The target is a SUKH-4 family immunity protein from Paenibacillus.

Target sequence: MKRVVVYDPDLVRSVNLPEKVEACLLKEGIPLIEPADAVLGVRFQSFADMGLLHAGERKLLPIGYEWEPESAILGLAQGSGHLCSFHPASGQSGFVNSDIRLFLLFLSCVRSFTASHSEGDQVTIWTAEEMRE

Starting minibinder sequence: PTVEEAIERFRESLEGIIEENKEDLKEGDKLMTKANAARLIKGMTKRVEDKREELGNDDEKVEEVKNFVTAAIEDIYEILQAQ

Backbone model:
């Protein structure tokens, strides 16, 4: 079984997420991704010291980031559980997916796509494995 | 696979997952949201830029490949929205 991110259960429960979304974080576990394995710069982690993010009146539970935490933090909206991106520099947030599980499926498609090896194609610009030689 | 074949496989993978979950998907419950398309474009064009030396550091060629990838992903997004 792959390692998973350890989220603070009390913090997770405080945002009143849909049951299946909460279970994804606390029971099933969201994958702990090594930097070399990141898909589209996405990594999940706990932000225990940060608490909740405030995007206007919307509270977000931070769960990960894109590329660097200073650039974009991924968070779950209190109540709805919608996955959103939060940009610390502007304080703005945007919708990503209605459910973290859909986002994980999207990333798995991208990972499978980028893991497709060139079985005769000498230039595959977006597959990391073919470029590591 | 060629670039074109890899893109087609990706579209088919997305379509397959959408079909498997279609009874649970509602308005706003999309796998390939506008934000995800933008995220994919950013990631793939960054990969093209990171591989600039393999394209001979040719500015026009690099831009051509970036534009091709961008257009392909936008086409996938539009196709998936039409379904």
């Amino acid at each position: 079984m792959k390692r998973v991110v350890v989220y603070d259960p009390d913090l997770v429960r405080s945002v009143n997420l849909p049951e299946k979304v909460e279970a994804c974080l606390l029971k099933e576990g969201i994958p702990l991704i090594e930097p070399a394995d990141a898909v589209l710069g996405v990594r999940f982690q706990s932000f225990a010291d940060m608490g909740l993010l405030h995007a206007g009146e919307r509270k977000l539970l931070p769960i990960g980031y894109e590329w660097e935490p200073e650039s974009a933090i991924l968070g779950l909206a209190q109540g709805s559980g919608h996955l959103c991106s939060f940009h610390p520099a502007s304080g703005q947030s945007g919708f990503v997916n209605s459910d973290i599980r859909l986002f994980l499926l999207f990333l798995s498609c991208v990972r499978s796509f980028t893991a497709s090896h060139s079985e005769g194609d000498q230039v595959t610009i977006w597959t990391a494995e073919e470029m590591r030689e | 696979p060629t670039v074109e074949e890899a893109i087609e496989r990706f579209r088919e993978s997305l379509e397959g997952i959408i079909e498997e979950n279609k009874e649970d998907l509602k308005e706003g419950d999309k796998l390939m949201t506008k934000a995800n398309a933008a995220r994919l474009i950013k990631g793939m064009t960054k990969r093209v830029e990171d591989k600039r030396e393999e394209l001979g550091n040719d500015d026009e060629k690099v831009e051509e490949v970036k534009n091709f990838v961008t257009a392909a992903i936008e086409d996938i997004y539009e196709i998936l929205q039409a379904q």

Every structure and binding outcome described here is computed rather than measured.

## Variant 1: K42F

What is your call on K42F: keep, cut, or indifferent? Keep; predicted binding improves, and this becomes the best design so far. Lys42, in the binder's second helix, only grazes the target's Trp67, whereas phenylalanine packs against it. An aromatic ring probably offers the tryptophan a broader nonpolar surface than a flexible lysine can.

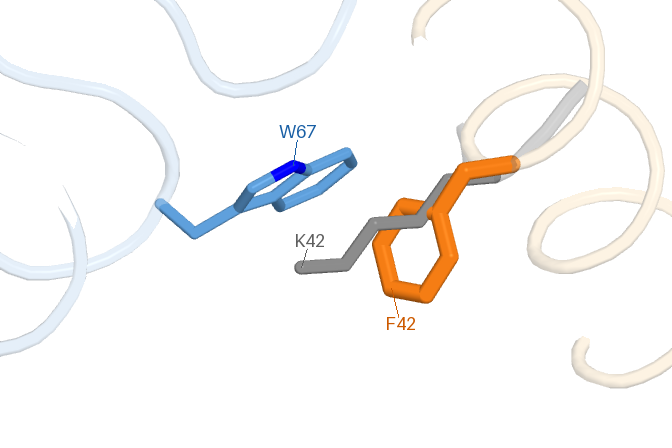
K42F beside the target's Trp67, with the old side chain in gray, the new one in orange and the target in blue. Each close-up shows one of several predicted models, with close polar atoms joined by dashes; the text goes by what most predictions agree on, which may be fewer bonds.

## Variant 2: V69E

Is V69E predicted to strengthen or weaken binding? It is predicted to weaken it greatly, so it is dropped. Val69, in the binder's third helix, rests against the target's Trp126. Glutamate finds no stable partner, the binder shifts, and its Leu31 loses a backbone hydrogen bond to the target's Asn97. A charged group is probably a poor replacement for a nonpolar one beside the tryptophan ring.

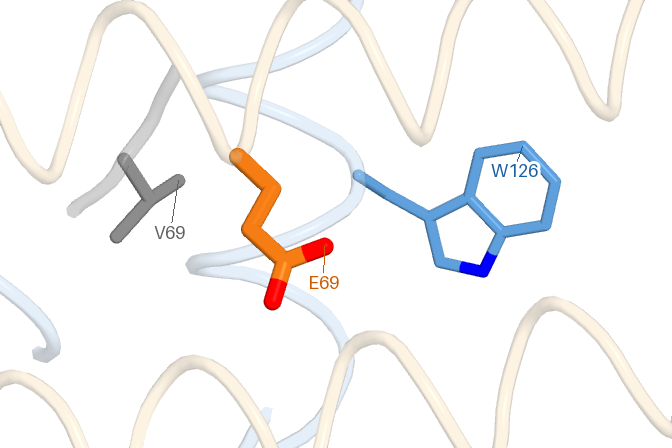
V69E with the target's Trp126.

## Variant 3: R39F

Does R39F make this a better binder? No, it is predicted to be about the same, and arginine stays. Arg39, in the binder's second helix, forms a salt bridge with the target's Glu66 and lies against its Leu40, Val96, Phe103 and Phe106. Phenylalanine touches Glu66, Val96 and Phe103 but cannot form the bridge. New packing elsewhere, including binder Ala35 against target Val96, may offset the loss.

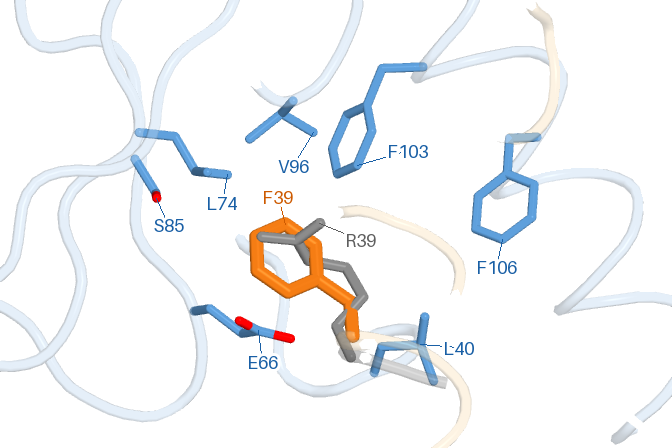
R39F among the target's Leu40, Glu66, Val96, Phe103 and Phe106.

## Variant 4: V3I, L14S, R39L

Does the variant with V3I, L14S and R39L bind more tightly than the best design so far? No, far less tightly in the prediction, and none is kept. In the binder's first helix, Ile3 retains the target's Trp126 and adds Met131, but Ser14 scarcely reaches the target's Cys109, which leucine covered. Binder Leu39 still packs against the target, without the salt bridge. Losing nonpolar bulk at position 14 is a plausible cost, though the substitutions cannot be separated.

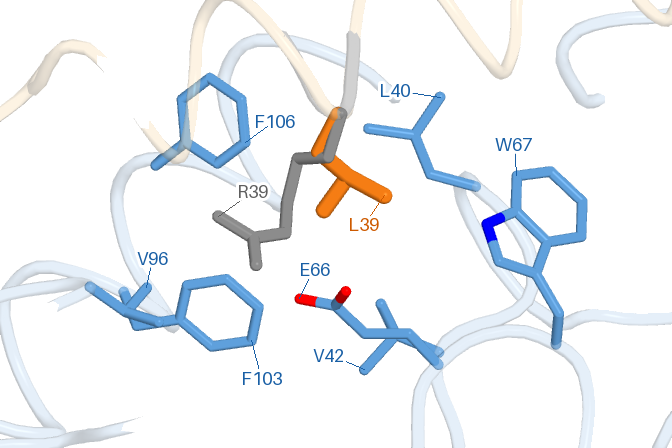
R39L among the target's Leu40, Glu66, Trp67 and Phe103.

## Variant 5: A6I, L31P, M32F

Do A6I, L31P and M32F together tend to improve or spoil binding? They spoil predicted binding badly and are discarded. Ile6, in the binder's first helix, meets the target's Phe113 more fully than alanine does. In the loop after that helix, Pro31 and Phe32 keep the old residues' target partners, including Phe106. Some packing disappears elsewhere, such as binder Thr33 against target Asn97, but the contacts do not clearly explain so large a decline.

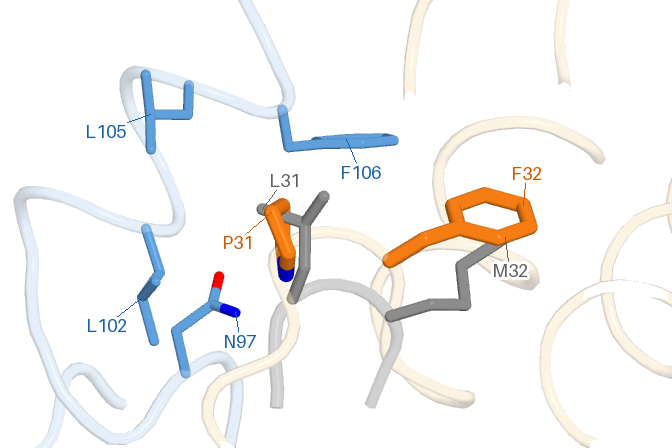
L31P and M32F with the target's Asn97, Leu102, Leu105 and Phe106.

## Variant 6: D29E, M44P, F68H

How do D29E, M44P and F68H look for binding? Very poor; predicted binding falls sharply, so they are dropped. In the binder's loop, Glu29 loses aspartate's hydrogen bond to target Ser98 and sits near the like-charged Asp99. Binder position 44 trades target Thr114 for Trp126, position 68 loses a faint contact with target Glu130, and the binder shifts. Charge repulsion and a proline disturbing the second helix could both contribute.

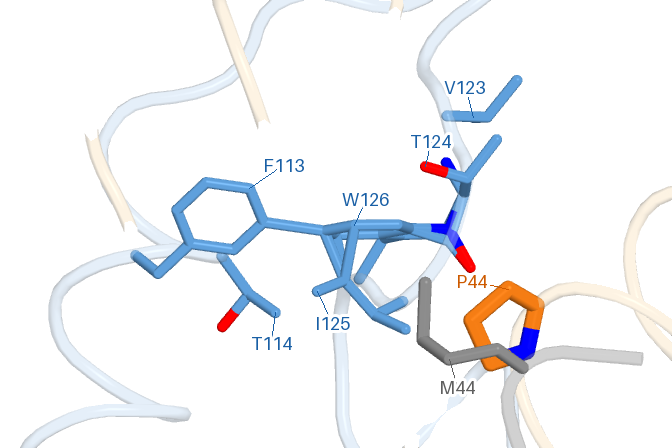
M44P near the target's Phe113, Thr114 and Trp126.

## Variant 7: L14K

Keep, cut, or indifferent: what is your call on L14K? Cut; predicted binding is far worse. Leu14, in the binder's first helix, lies against the target's Cys109. With lysine there, the binder cannot be placed reliably, so its new contacts are unknown. Burying a charge against this nonpolar patch is the likely problem.

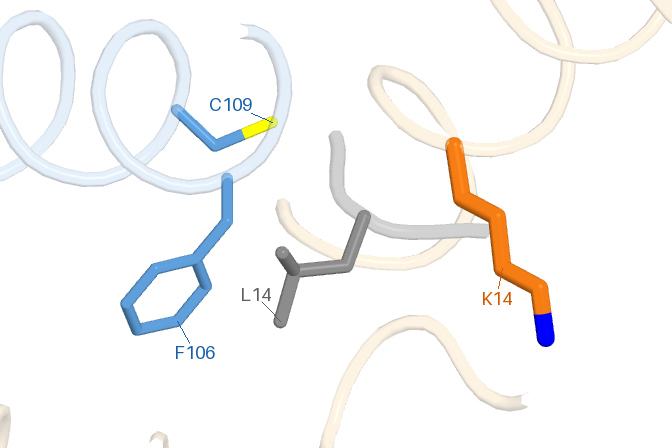
The L14K variant laid onto the earlier design's pose, with the target's Phe106 and Cys109.

## Variant 8: L14N, R47V, F68R

Are L14N, R47V and F68R predicted to strengthen or weaken binding? They are predicted to weaken it severely, and all are dropped. Beforehand, the binder's Leu14 and Arg47 rest on the target's Cys109 and Thr114 respectively, while Phe68 brushes its Glu130. Afterward, no trustworthy arrangement of the complex emerges. Another polar residue at position 14 fits the earlier pattern, but with all three helices changed, it cannot take sole blame.

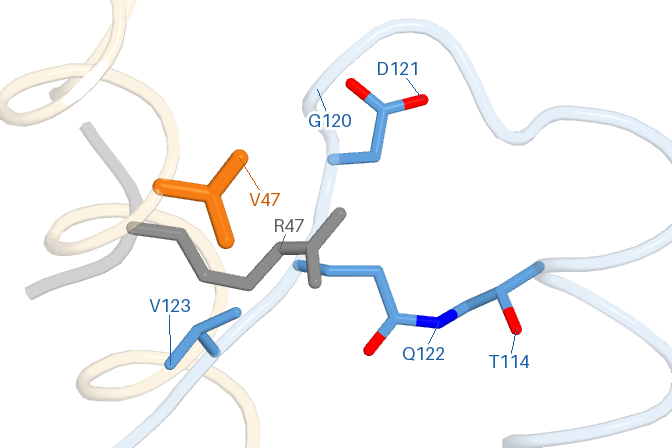
R47V with the target's Thr114, Asp121, Gln122 and Val123.

## Variant 9: I7V, F10Y, M44S

Do I7V, F10Y and M44S make a better binder? No, a much worse one by prediction, so none stays. Phe10, in the binder's first helix, nestles among the target's Cys109, Val110 and Phe113; tyrosine keeps only Phe113. Binder Ser44 loses methionine's contact with target Thr114, position 7 has no lasting partner either way, and the binder moves. The added hydroxyl may suit this nonpolar patch poorly, although shrinking Met44 could also matter.

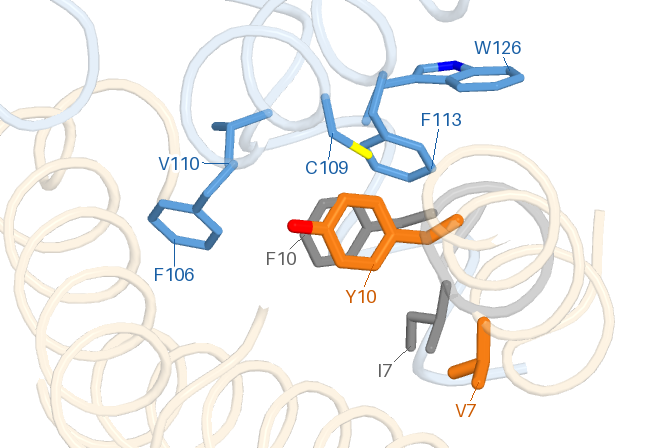
F10Y and I7V with the target's Cys109, Val110, Phe113 and Trp126.

## Variant 10: R9M, D29P, L31F

Does the variant with R9M, D29P and L31F bind more tightly than the best design so far? No, its modelled binding is far weaker, and it is set aside. Binder Met9 gains only a glancing contact with target Met131. In the binder's loop, Pro29 gives up the target's Ser98 and Leu102, while Phe31 keeps its backbone hydrogen bond but swaps target Leu105 for Cys109. The binder shifts, perhaps because a stiffer, bulkier loop fits less well.

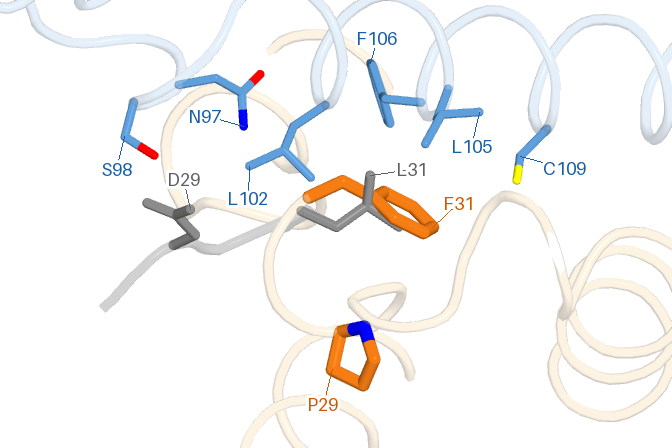
L31F and D29P with the target's Asn97, Ser98, Leu102, Leu105, Phe106 and Cys109.

## Variant 11: R9E

Would you expect R9E to improve or spoil binding? It is predicted to spoil it, so arginine stays. Arg9, in the binder's first helix, has no steady target partner, and glutamate only skims the target's His117. Binder Leu55 also loses contact with target Thr127. These small changes leave the decline largely unexplained.

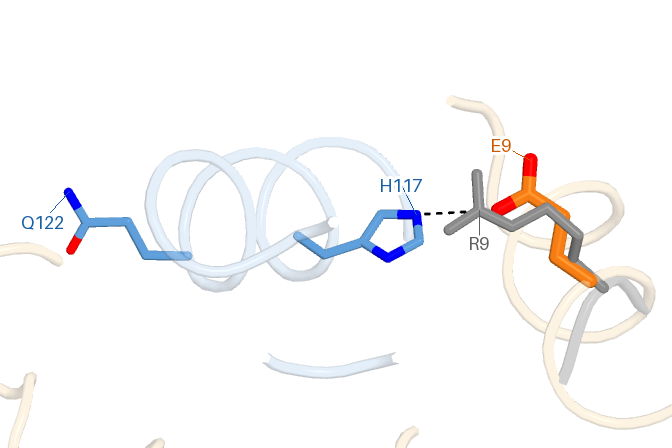
R9E with the target's His117 and Gln122.

## Variant 12: I17Y, V48L, V69Y

How does the combination of I17Y, V48L and V69Y look? Very poor; computed binding deteriorates greatly, and it is discarded. Ile17, in the binder's first helix, sits against the target's Leu105 and Cys109. Tyrosine leaves Cys109, reaches target Arg101 and Leu102, and hydrogen-bonds to Asp99. Binder Leu48 and Tyr69 make no lasting contact. The binder is displaced, pulling Phe10 off the target's Val110 and Phe113, so the new bond apparently cannot repay the lost packing.

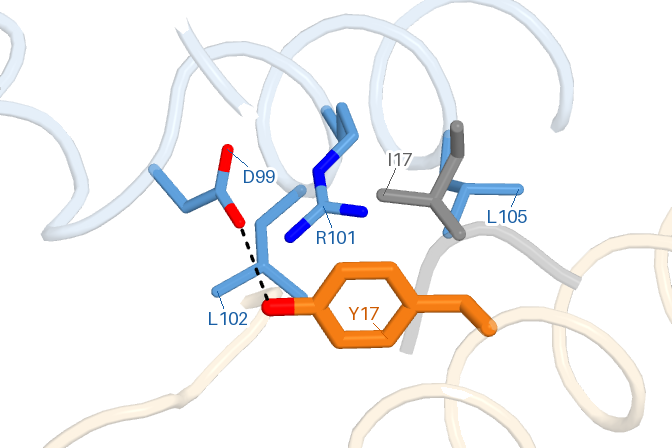
I17Y with the target's Asp99, Arg101, Leu102 and Leu105, with the old binder laid onto the new pose.

## Variant 13: K26E, D29K, K30E

What is your call on K26E, D29K and K30E: keep, cut, or indifferent? Keep; predicted binding improves, and all three join K42F in the best design so far. In the binder's loop, Lys29 replaces aspartate's hydrogen bond to target Ser98 with a salt bridge to Asp99, although it also approaches the target's positive Arg101. Binder position 26 stays out of contact, and positions 30 and 36 lose hydrogen bonds to target Asn97. Better charge pairing plausibly outweighs these losses, but D29K is not tested alone.

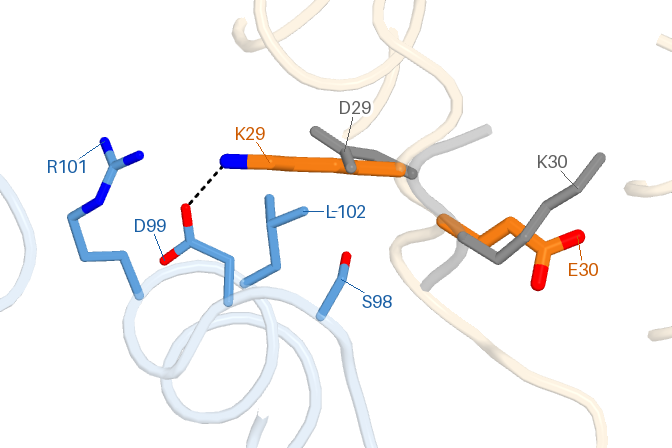
D29K and K30E with the target's Ser98, Asp99, Arg101 and Leu102.

## Variant 14: K51A

Is K51A predicted to strengthen or weaken binding? It is predicted to weaken it greatly, so lysine stays. The binder's Lys51 has no stable target contact in the best design so far, yet with alanine the binder's placement becomes uncertain. The contacts do not explain this result.

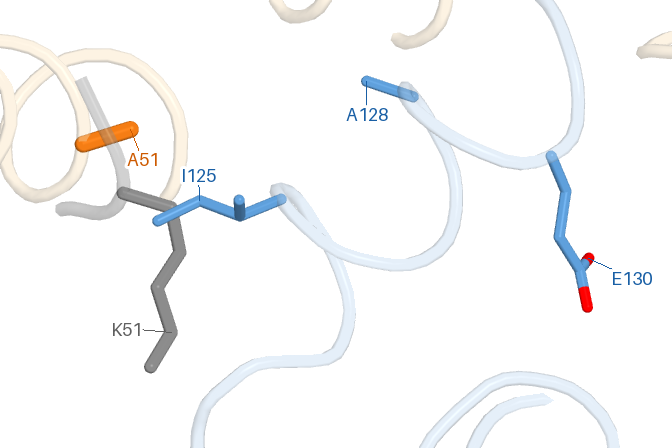
K51A with the target's Ile125, Ala128 and Glu130.

## Variant 15: S13I, I18G, D24L

Do S13I, I18G and D24L make this a better binder? No, it is predicted to be far worse, and they are dropped. All lie in the binder's first helix. Ile13 adds packing against the target's Cys109, Ser112 and Phe113, while position 18 remains without a partner. Leu24 touches target Arg101 and Leu102 but forfeits aspartate's salt bridge to Arg101, and binder Lys29 loses its bridge too. Lost charge pairs and a helix-loosening glycine may together outweigh the extra packing.

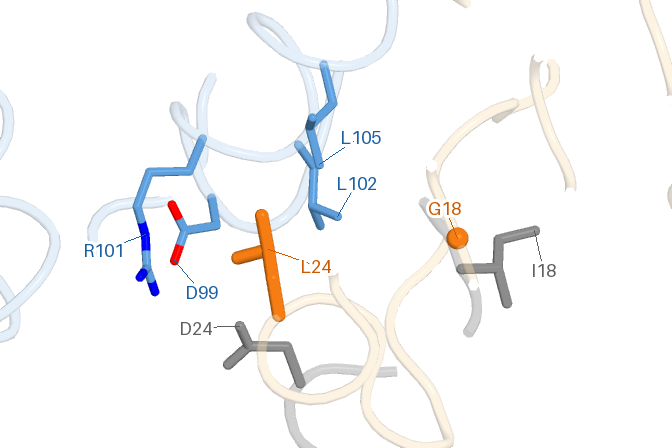
D24L and I18G with the target's Asp99, Arg101, Leu102 and Leu105.

## Variant 16: P1H, T2S, M32I

Does the variant with P1H, T2S and M32I bind more tightly than the best design so far? No, it is predicted to bind less tightly and is not kept. At the binder's N-terminus, His1 loses a light touch on target Ser116 and Ser2 gains one on Glu130. In the loop, Ile32 meets target Phe106 as methionine does. The target's Trp126 loses binder Val3 and gains Arg47, an exchange that may be unfavorable, though no single substitution can be blamed.

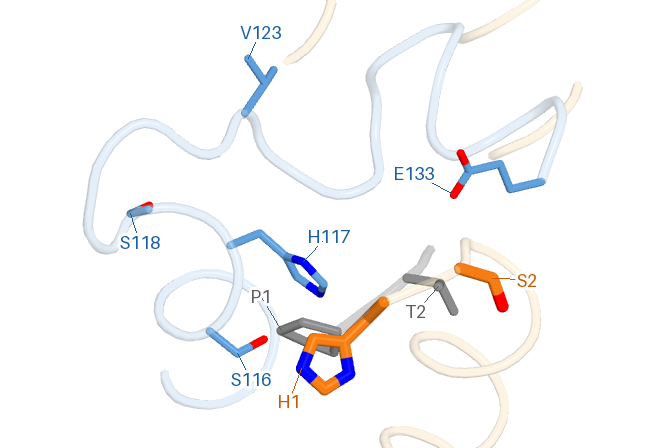
P1H and T2S near the target's Ser116, His117 and Ser118.

## What this target wants from a binder

The best design overall is variant 13, carrying K26E, D29K, K30E and K42F. It is predicted to bind far better than the starting design, with a confidently modelled interface.

Final sequence: PTVEEAIERFRESLEGIIEENKEDLEEGKELMTKANAARLIFGMTKRVEDKREELGNDDEKVEEVKNFVTAAIEDIYEILQAQ

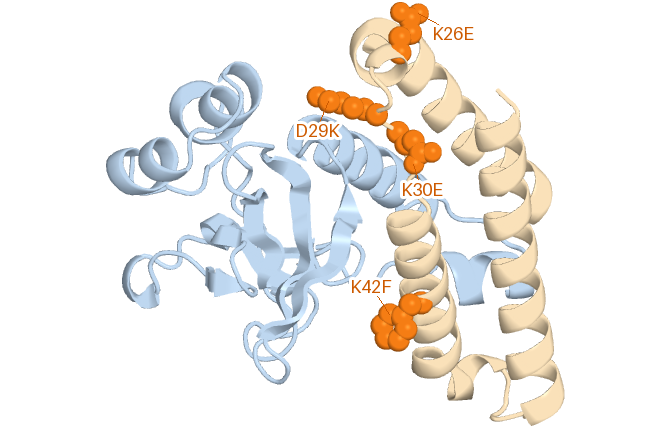
The final complex, with the target in pale blue, the binder in pale orange and side chains that differ from the start as orange spheres.

The predictions favor a nonpolar face against the target helix running from Leu102 to Phe113. The binder's Phe10, Leu14 and Ile17 supply much of it, along with loop residues Leu31 and Met32. Hydrogen bonds from binder Leu31 to target Asn97, and from binder Thr33 to target Val96, tie down that loop.

The target's tryptophans also favor nonpolar partners. Trp67 suits an aromatic ring at binder position 42, the only gain traced to a single substitution, while Trp126 meets the binder's Val3, Met44, Val65 and Val69. Near the target's Asp99 and Arg101, the predictions favor opposite charges, supplied by binder Lys29 and Asp24, though that evidence comes from combined substitutions. Binder position 39 accepts either arginine or phenylalanine.

The predictions argue against lysine at binder position 14 and glutamate at 69. Less directly, they disfavor other polar residues at 14, tyrosine at 10, 17 or 69, and new prolines or glycines in the helices or binding loop. They also favor keeping the binder's Arg9 and Lys51, which show that a residue without a steady target contact is not necessarily free to change.